Designing a minibinder for sarcosine oxidase subunit gamma

The target is sarcosine oxidase subunit gamma from Jannaschia seohaensis.

Target sequence: MRDRGPHWPPETEVPEPVAFGGTILSRIRPERQTLVSGPGVLSHPGPPQIGWPEIGPEGPVALRLRRDRVLLVDGPVMAEGWDAATGCAVTDMGSGLAVLQIKGPAAFDIVGRGAELSLDTPSRSVARLVFGLEVALYRHGQADRIRLHVDRSLTGTLWAALQDAASV

Starting binder: SSETEQLLAFLRMLLEDLEVYLNGLEYNGRPPPNPVDFYYFFKMIHRVAAEFGDDDDDEPPPPPPDPEVIKRQMKLVQDLIDDLEQ

Backbone model:
């Protein structure tokens, strides 16, 4: 991978958690992020599948990205490649997606300031544009605990945008 | 066989995804909104290709996408489809 190092987004340093009154912005490091892709993936058993604005479980969750793509967060260990038993491809995403969390009374309003589609609009998919960035946006365990999965190279950009939005 | 039919369905899905991606890149200057990085999309294609008779699973992930890289990946997927249908 040495010659392709310049082609990968560099891992962006993220500062320590920041508090805005009772609301906290922090970086979360899930144990696993696994993309499962296939024409029937939404019909397969697994962790609870969620869209927006469903409140996901505290444990493993399946984030619906598209009708044929689901991101498992903290799901079971799965071998990468084609899984003939389920007709799906399995891809390890743990090194490619960073996870930011904003939790507290202002979390919904702060994220909402950047959401191109109103957060009051439900969707079967968690895929959204927030502050012009492509994210998986969902509630984890609690209504005011919002997580955003973003391309690792954009971690700093998303962090700065959330911090700026919180500093009205 | 049933396995071959499942693989063909998946490869046709990938080909459609590549076409959508290419169209977004050529006409809008960027792909449609998608939280999955381009690297991981192509990682998926290369892992599937390695499992079905291509010895390229050690191949490094492709560079950041441009239309020609996308077209090459479309040819790879189409060639796999053609081989499986023979």

Every structure and binding outcome here is computed rather than measured.

Problem: The starting binder has no reliable pose, so its contacts are unknown. True or false: F10E in helix 1, with D37F and E51S in helix 2, would improve predicted binding.

Solution: False, it underperforms. There is still no reliable pose to explain why, and the start remains the working design.

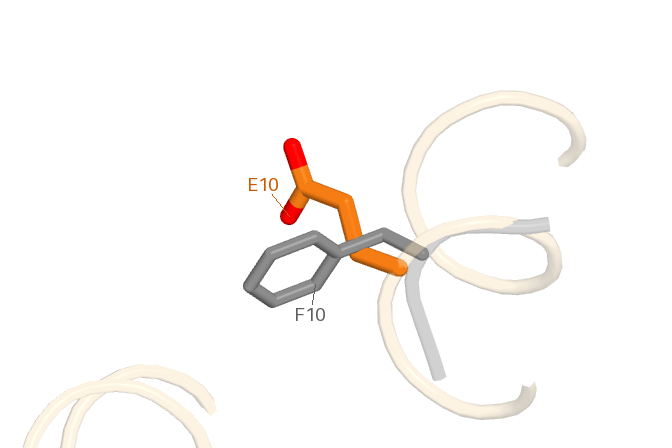
Binder replacement F10E, with no target residue close enough to draw; close-ups show old side chains in gray, new ones in orange and target residues in blue. In every panel, a dashed line is a polar contact in that particular model; the text counts only contacts that most of the models share.

Problem: Is a design with L7M in helix 1 and P35Q, R47H and E51Q in helix 2 worth synthesizing for tighter binding?

Solution: Likely yes: it is predicted to bind better and becomes the working design. M7 and Q51 rest against target W82, Q35 hydrogen-bonds to target R66 and E134, and H47 to target T91 and the V90 backbone. Covering the tryptophan may help, though no replacement can be credited alone.

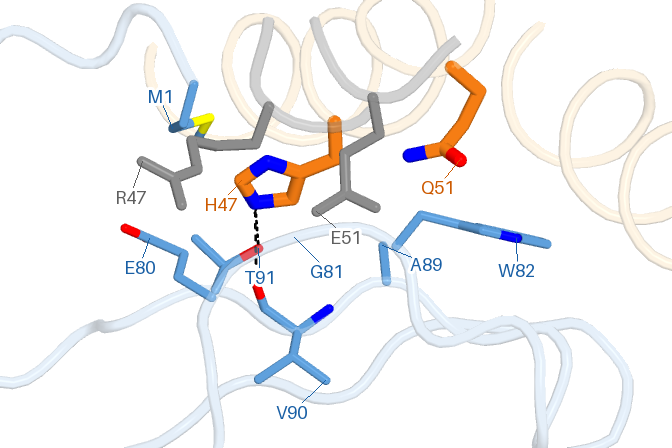
R47H and E51Q near target E80, G81, W82, V90 and T91.

Problem: Binder M7 touches target W82, F10 lies against target S37, G38, P39, W82 and A89, and loop residue P61 meets target R4 and H7. Is M7Q/F10L/P61E going to bind worse?

Solution: Yes, far worse in the prediction, with no dependable pose. A polar glutamine and a smaller leucine may cover the W82 patch poorly.

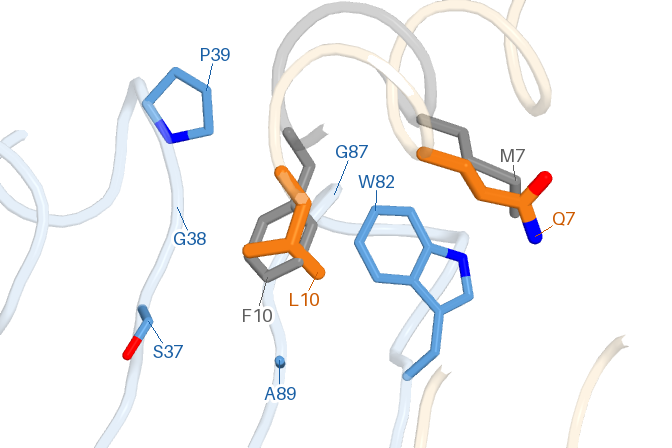
F10L and M7Q near target S37, P39, W82 and A89.

Problem: Binder M13 contacts target G38, P39 and D68, and D17 forms salt bridges with target R66 and R69. Y39 touches target W8, and D57 target M1. True or false: M13Y/D17W/Y39W/D57F would outperform the working design.

Solution: False, predicted binding is far worse and the pose becomes uncertain. Losing the salt bridges or crowding the interface with rings could be responsible.

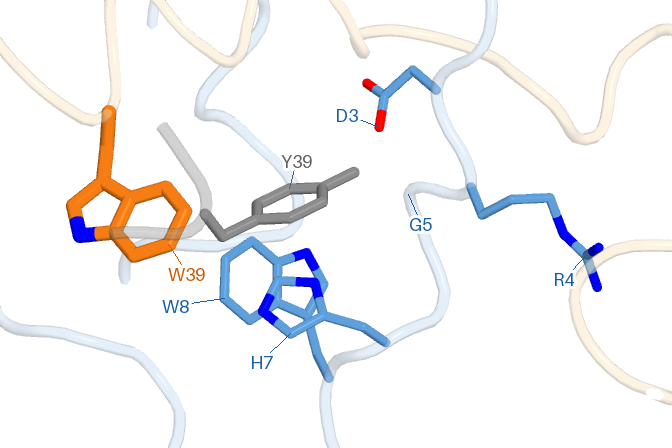
Y39W near target R4, G5, H7 and W8.

Problem: Binder K43 pairs with target E80, touches M1 and T91, and hydrogen-bonds to the D92 backbone. Is K43R worth making?

Solution: No, it is predicted to bind worse, without a settled pose. Arginine keeps the charge, so its shape may fit less well in this setting.

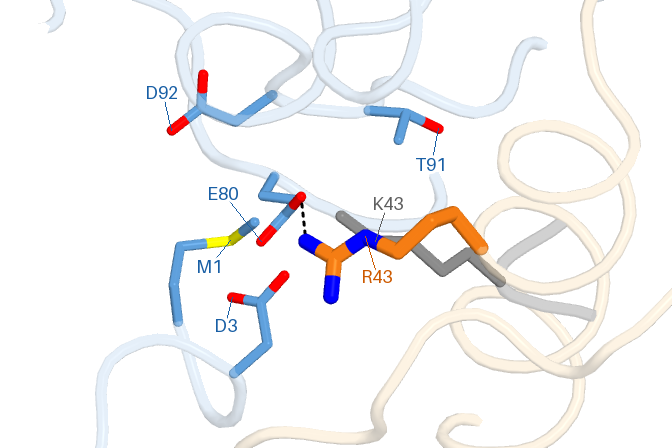
K43R near target E80, T91 and D92.

Problem: Binder F10 sits against the target's W82 patch, Y39 against its W8, and H47 against its E80, G81, V90 and T91. Is F10M/Y39W/H47K going to bind worse?

Solution: Yes, the model makes it far worse and cannot place it reliably. The flexible chains may be poor substitutes for the rings at 10 and 47.

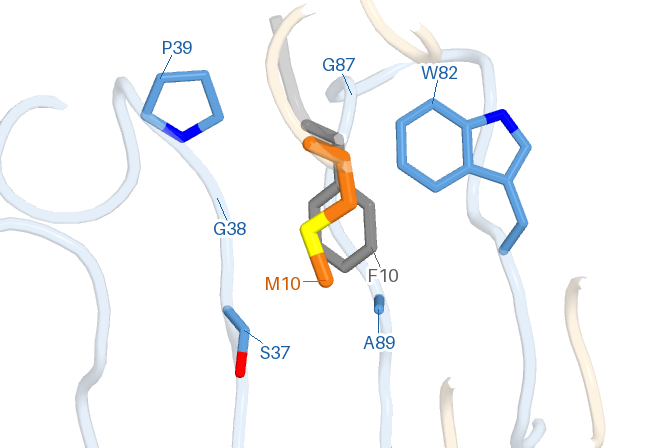
F10M near target S37, P39, W82 and A89.

Problem: Binder V36 grazes target R69, K43 pairs with target E80, and loop residue P60 has no lasting contact. True or false: V36A/K43R/P60K would outperform the working design.

Solution: True, it is predicted to bind better and becomes the working design. The pose shifts: A36 nestles against target D151 with a backbone hydrogen bond, D37 gains a salt bridge to target R69, and R43 pairs with target E80. K60 stays free. Since K43R alone hurt, its partners probably matter, with the small alanine perhaps permitting the new fit.

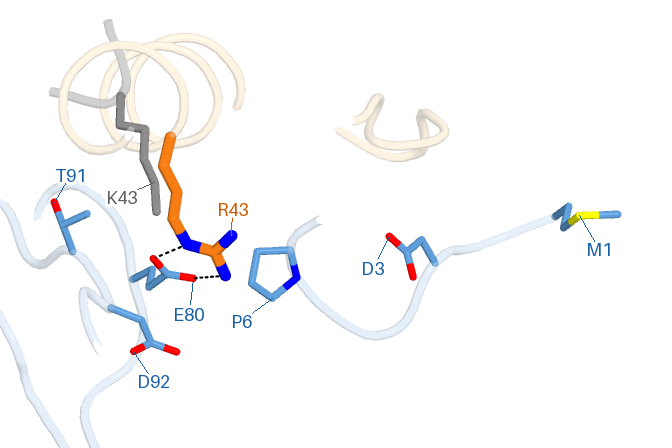
K43R near target P6, E80, T91 and D92.

Problem: Binder A9 brushes target P39, D17 pairs with target R66 and R69 near the like-charged D68, and E59 skims target G5 and H7. Is A9M/D17N/E59V worth synthesizing?

Solution: No, predicted binding is far worse. M9 presses on target P39, V59 grazes target R4, and N17 hydrogen-bonds to target D68 and R69. A neutral amide cannot form salt bridges, which may be the main cost.

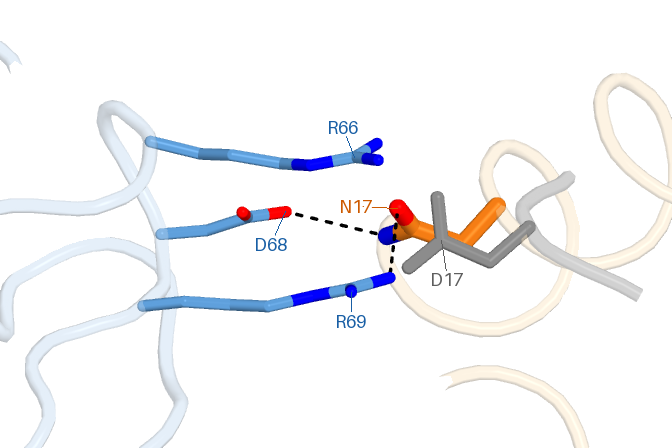
D17N near target R66, D68 and R69.

Problem: Binder V48, in helix 2, makes no consistent target contact. Is V48L going to bind worse?

Solution: No, it is predicted to bind far better and becomes the working design. L48 only grazes target W82, too little to explain the gain. Elsewhere, Q6 and A9 settle against target G87 and P39, and R43 hydrogen-bonds to the target's D92 backbone. Leucine may seat the helices better.

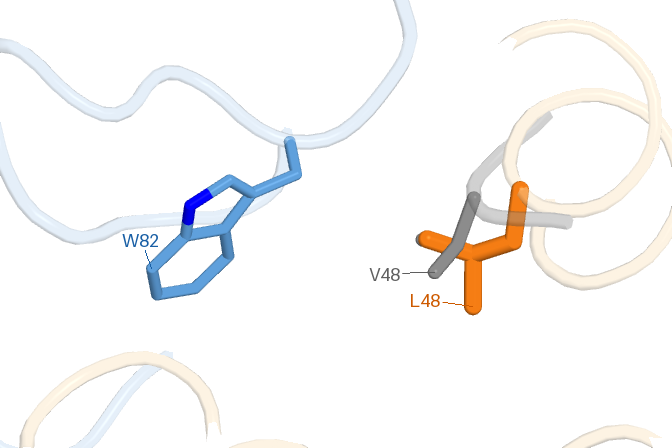
V48L near target W82.

Problem: Binder Y40 lies against target L35, R69, T91 and M93 and hydrogen-bonds to target S37. True or false: Y40E would improve on the working design.

Solution: False, it is computed to bind far worse. E40 still touches target L35 and M93 and pairs with R69, but binder D37 loses its own bridge to that arginine. Swapping salt bridges apparently cannot repay the loss of tyrosine's ring and hydroxyl.

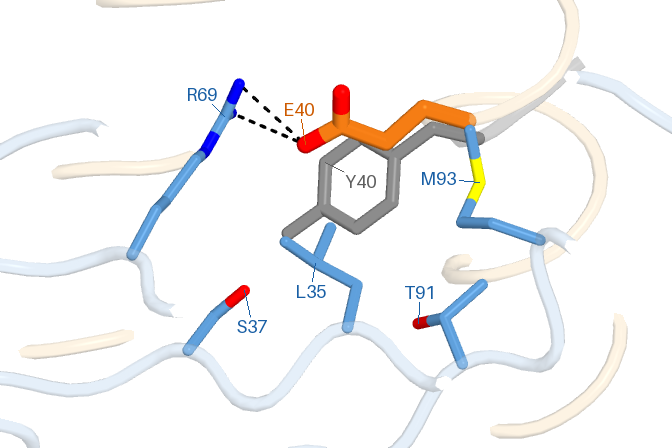
Y40E near target L35, S37, R69, T91 and M93.

Problem: Binder E3 brushes target W82 and A84, A36 sits on target D151, D37 pairs with target R69, and L48 grazes target W82. Is E3Q/A36L/D37G/L48M worth making?

Solution: No, the prediction is far worse. In a shifted pose, L36 reaches target L97 and E134 through A136, Q3 bonds to the target's A84 backbone, and M48 still grazes W82. The hydrogen bonds to target D151 and the D37 salt bridge disappear, probably outweighing the new packing.

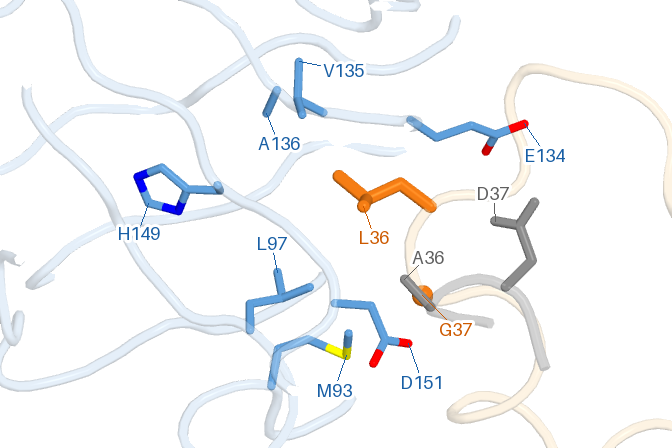
A36L and D37G near target M93, L97, E134 and D151.

Problem: Binder Q6 contacts target W82 and G87, A36 meets target D151, F38 has no stable contact, and Y39 covers target P6, M93, S95 and G96. Is Q6F/A36L/F38A/Y39L going to bind worse?

Solution: Yes, far worse by prediction, with no trustworthy pose. Extra bulk at 36 and the missing ring at 39 are plausible causes.

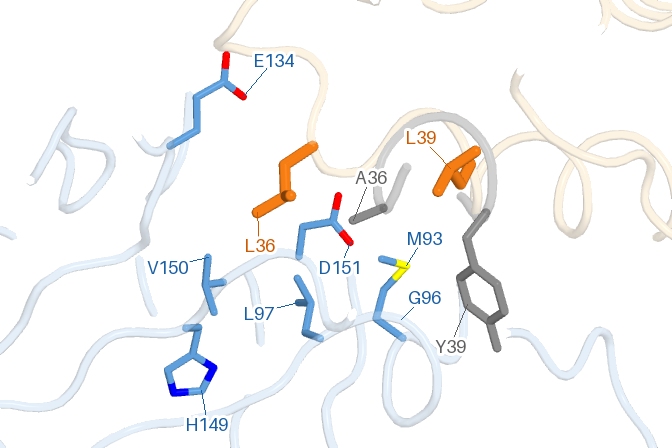
A36L and Y39L near target M93, G96, L97 and D151.

Problem: Binder M7 touches target W82, while N23 and E26 in helix 1 make no regular contact. True or false: M7L/N23R/E26K would outperform the working design.

Solution: False, they roughly tie in the prediction, so the working design stays. A few contacts elsewhere drop away, but L7 still touches target W82, and R23 and K26 remain off the interface. Leucine seems an adequate hydrophobic substitute.

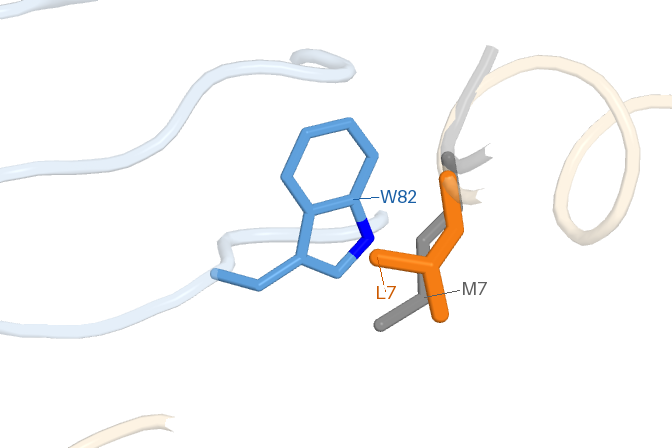
M7L near target W82.

Problem: Binder Q6 and F10 flank target W82, Q35 makes a backbone hydrogen bond with target D151, and Y39 covers the target's M93 loop. Is Q6M/F10L/Q35F/Y39D worth synthesizing?

Solution: No, modelled binding is far worse. The pose shifts, with M6 on target P39 and G87 and F35 against target L65, L97, V135 and A136. L10 loses target A89, and D39 holds no steady contact. The new hydrophobic packing seemingly cannot replace both rings.

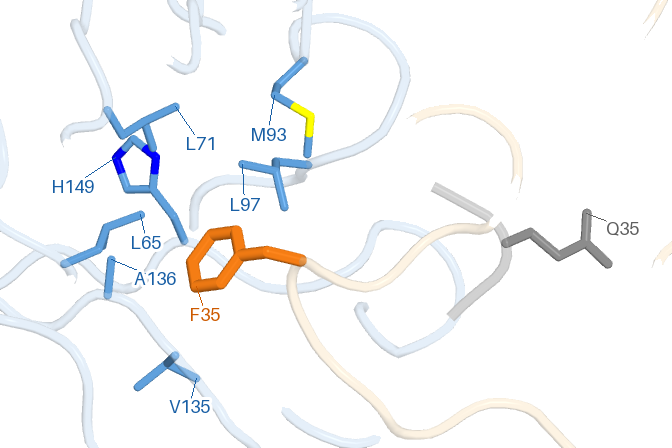
Q35F near target L65, L97, V135 and A136.

Problem: Binder Q6, M7 and F52 all touch target W82, and D17 pairs with target R66 and R69. Is Q6R/M7V/D17E/F52W going to bind worse?

Solution: Yes, it is predicted to be far worse. R6 and V7 still touch target W82 and E17 keeps both salt bridges, but W52 only skims W82, and binder A9 and M13 lose target P39. Looser packing may contribute, though these contacts hardly explain so large a drop.

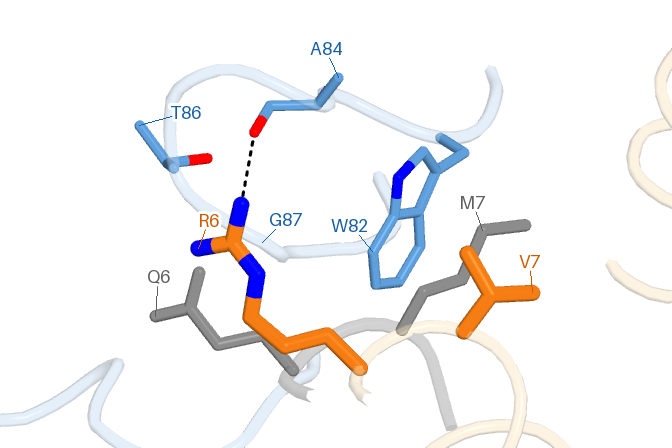
Q6R and M7V near target W82, A84 and G87.

The best design, predicted to bind far better than the start, carries L7M, P35Q, V36A, K43R, R47H, V48L, E51Q and P60K.

Final binder: SSETEQMLAFLRMLLEDLEVYLNGLEYNGRPPPNQADFYYFFRMIHHLAAQFGDDDDDEKPPPPPDPEVIKRQMKLVQDLIDDLEQ

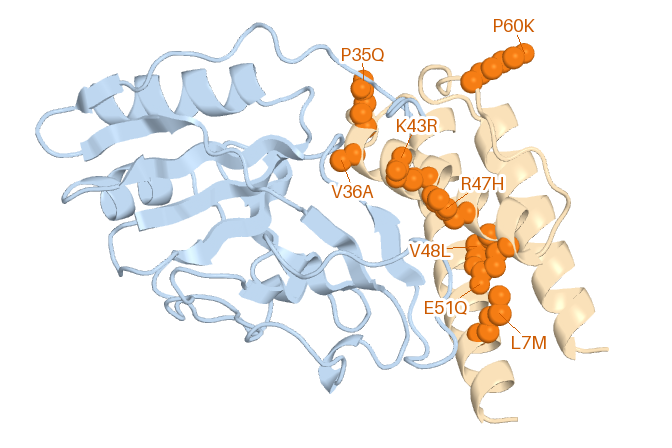
The final complex, with the target pale blue, the binder pale orange and the changed side chains as orange spheres.

The predictions favor hydrophobic cover around target W82: methionine or leucine at binder position 7, phenylalanine at 10 and 52, and leucine at 48. They favor tyrosines at 39 and 40 beside target M93, and a small residue at 36 against target D151. Binder D17 and D37 complement the target's R66/R69 patch, while R43 and H47 meet target E80, although arginine at 43 fared well only with other replacements.

Single replacements give the firmest lessons: prefer leucine to valine at 48, and avoid glutamate at 40. Combined replacements suggest, less certainly, avoiding neutral residues at 17 and 37, bulk at 36, and the loss of rings at 10 and 39.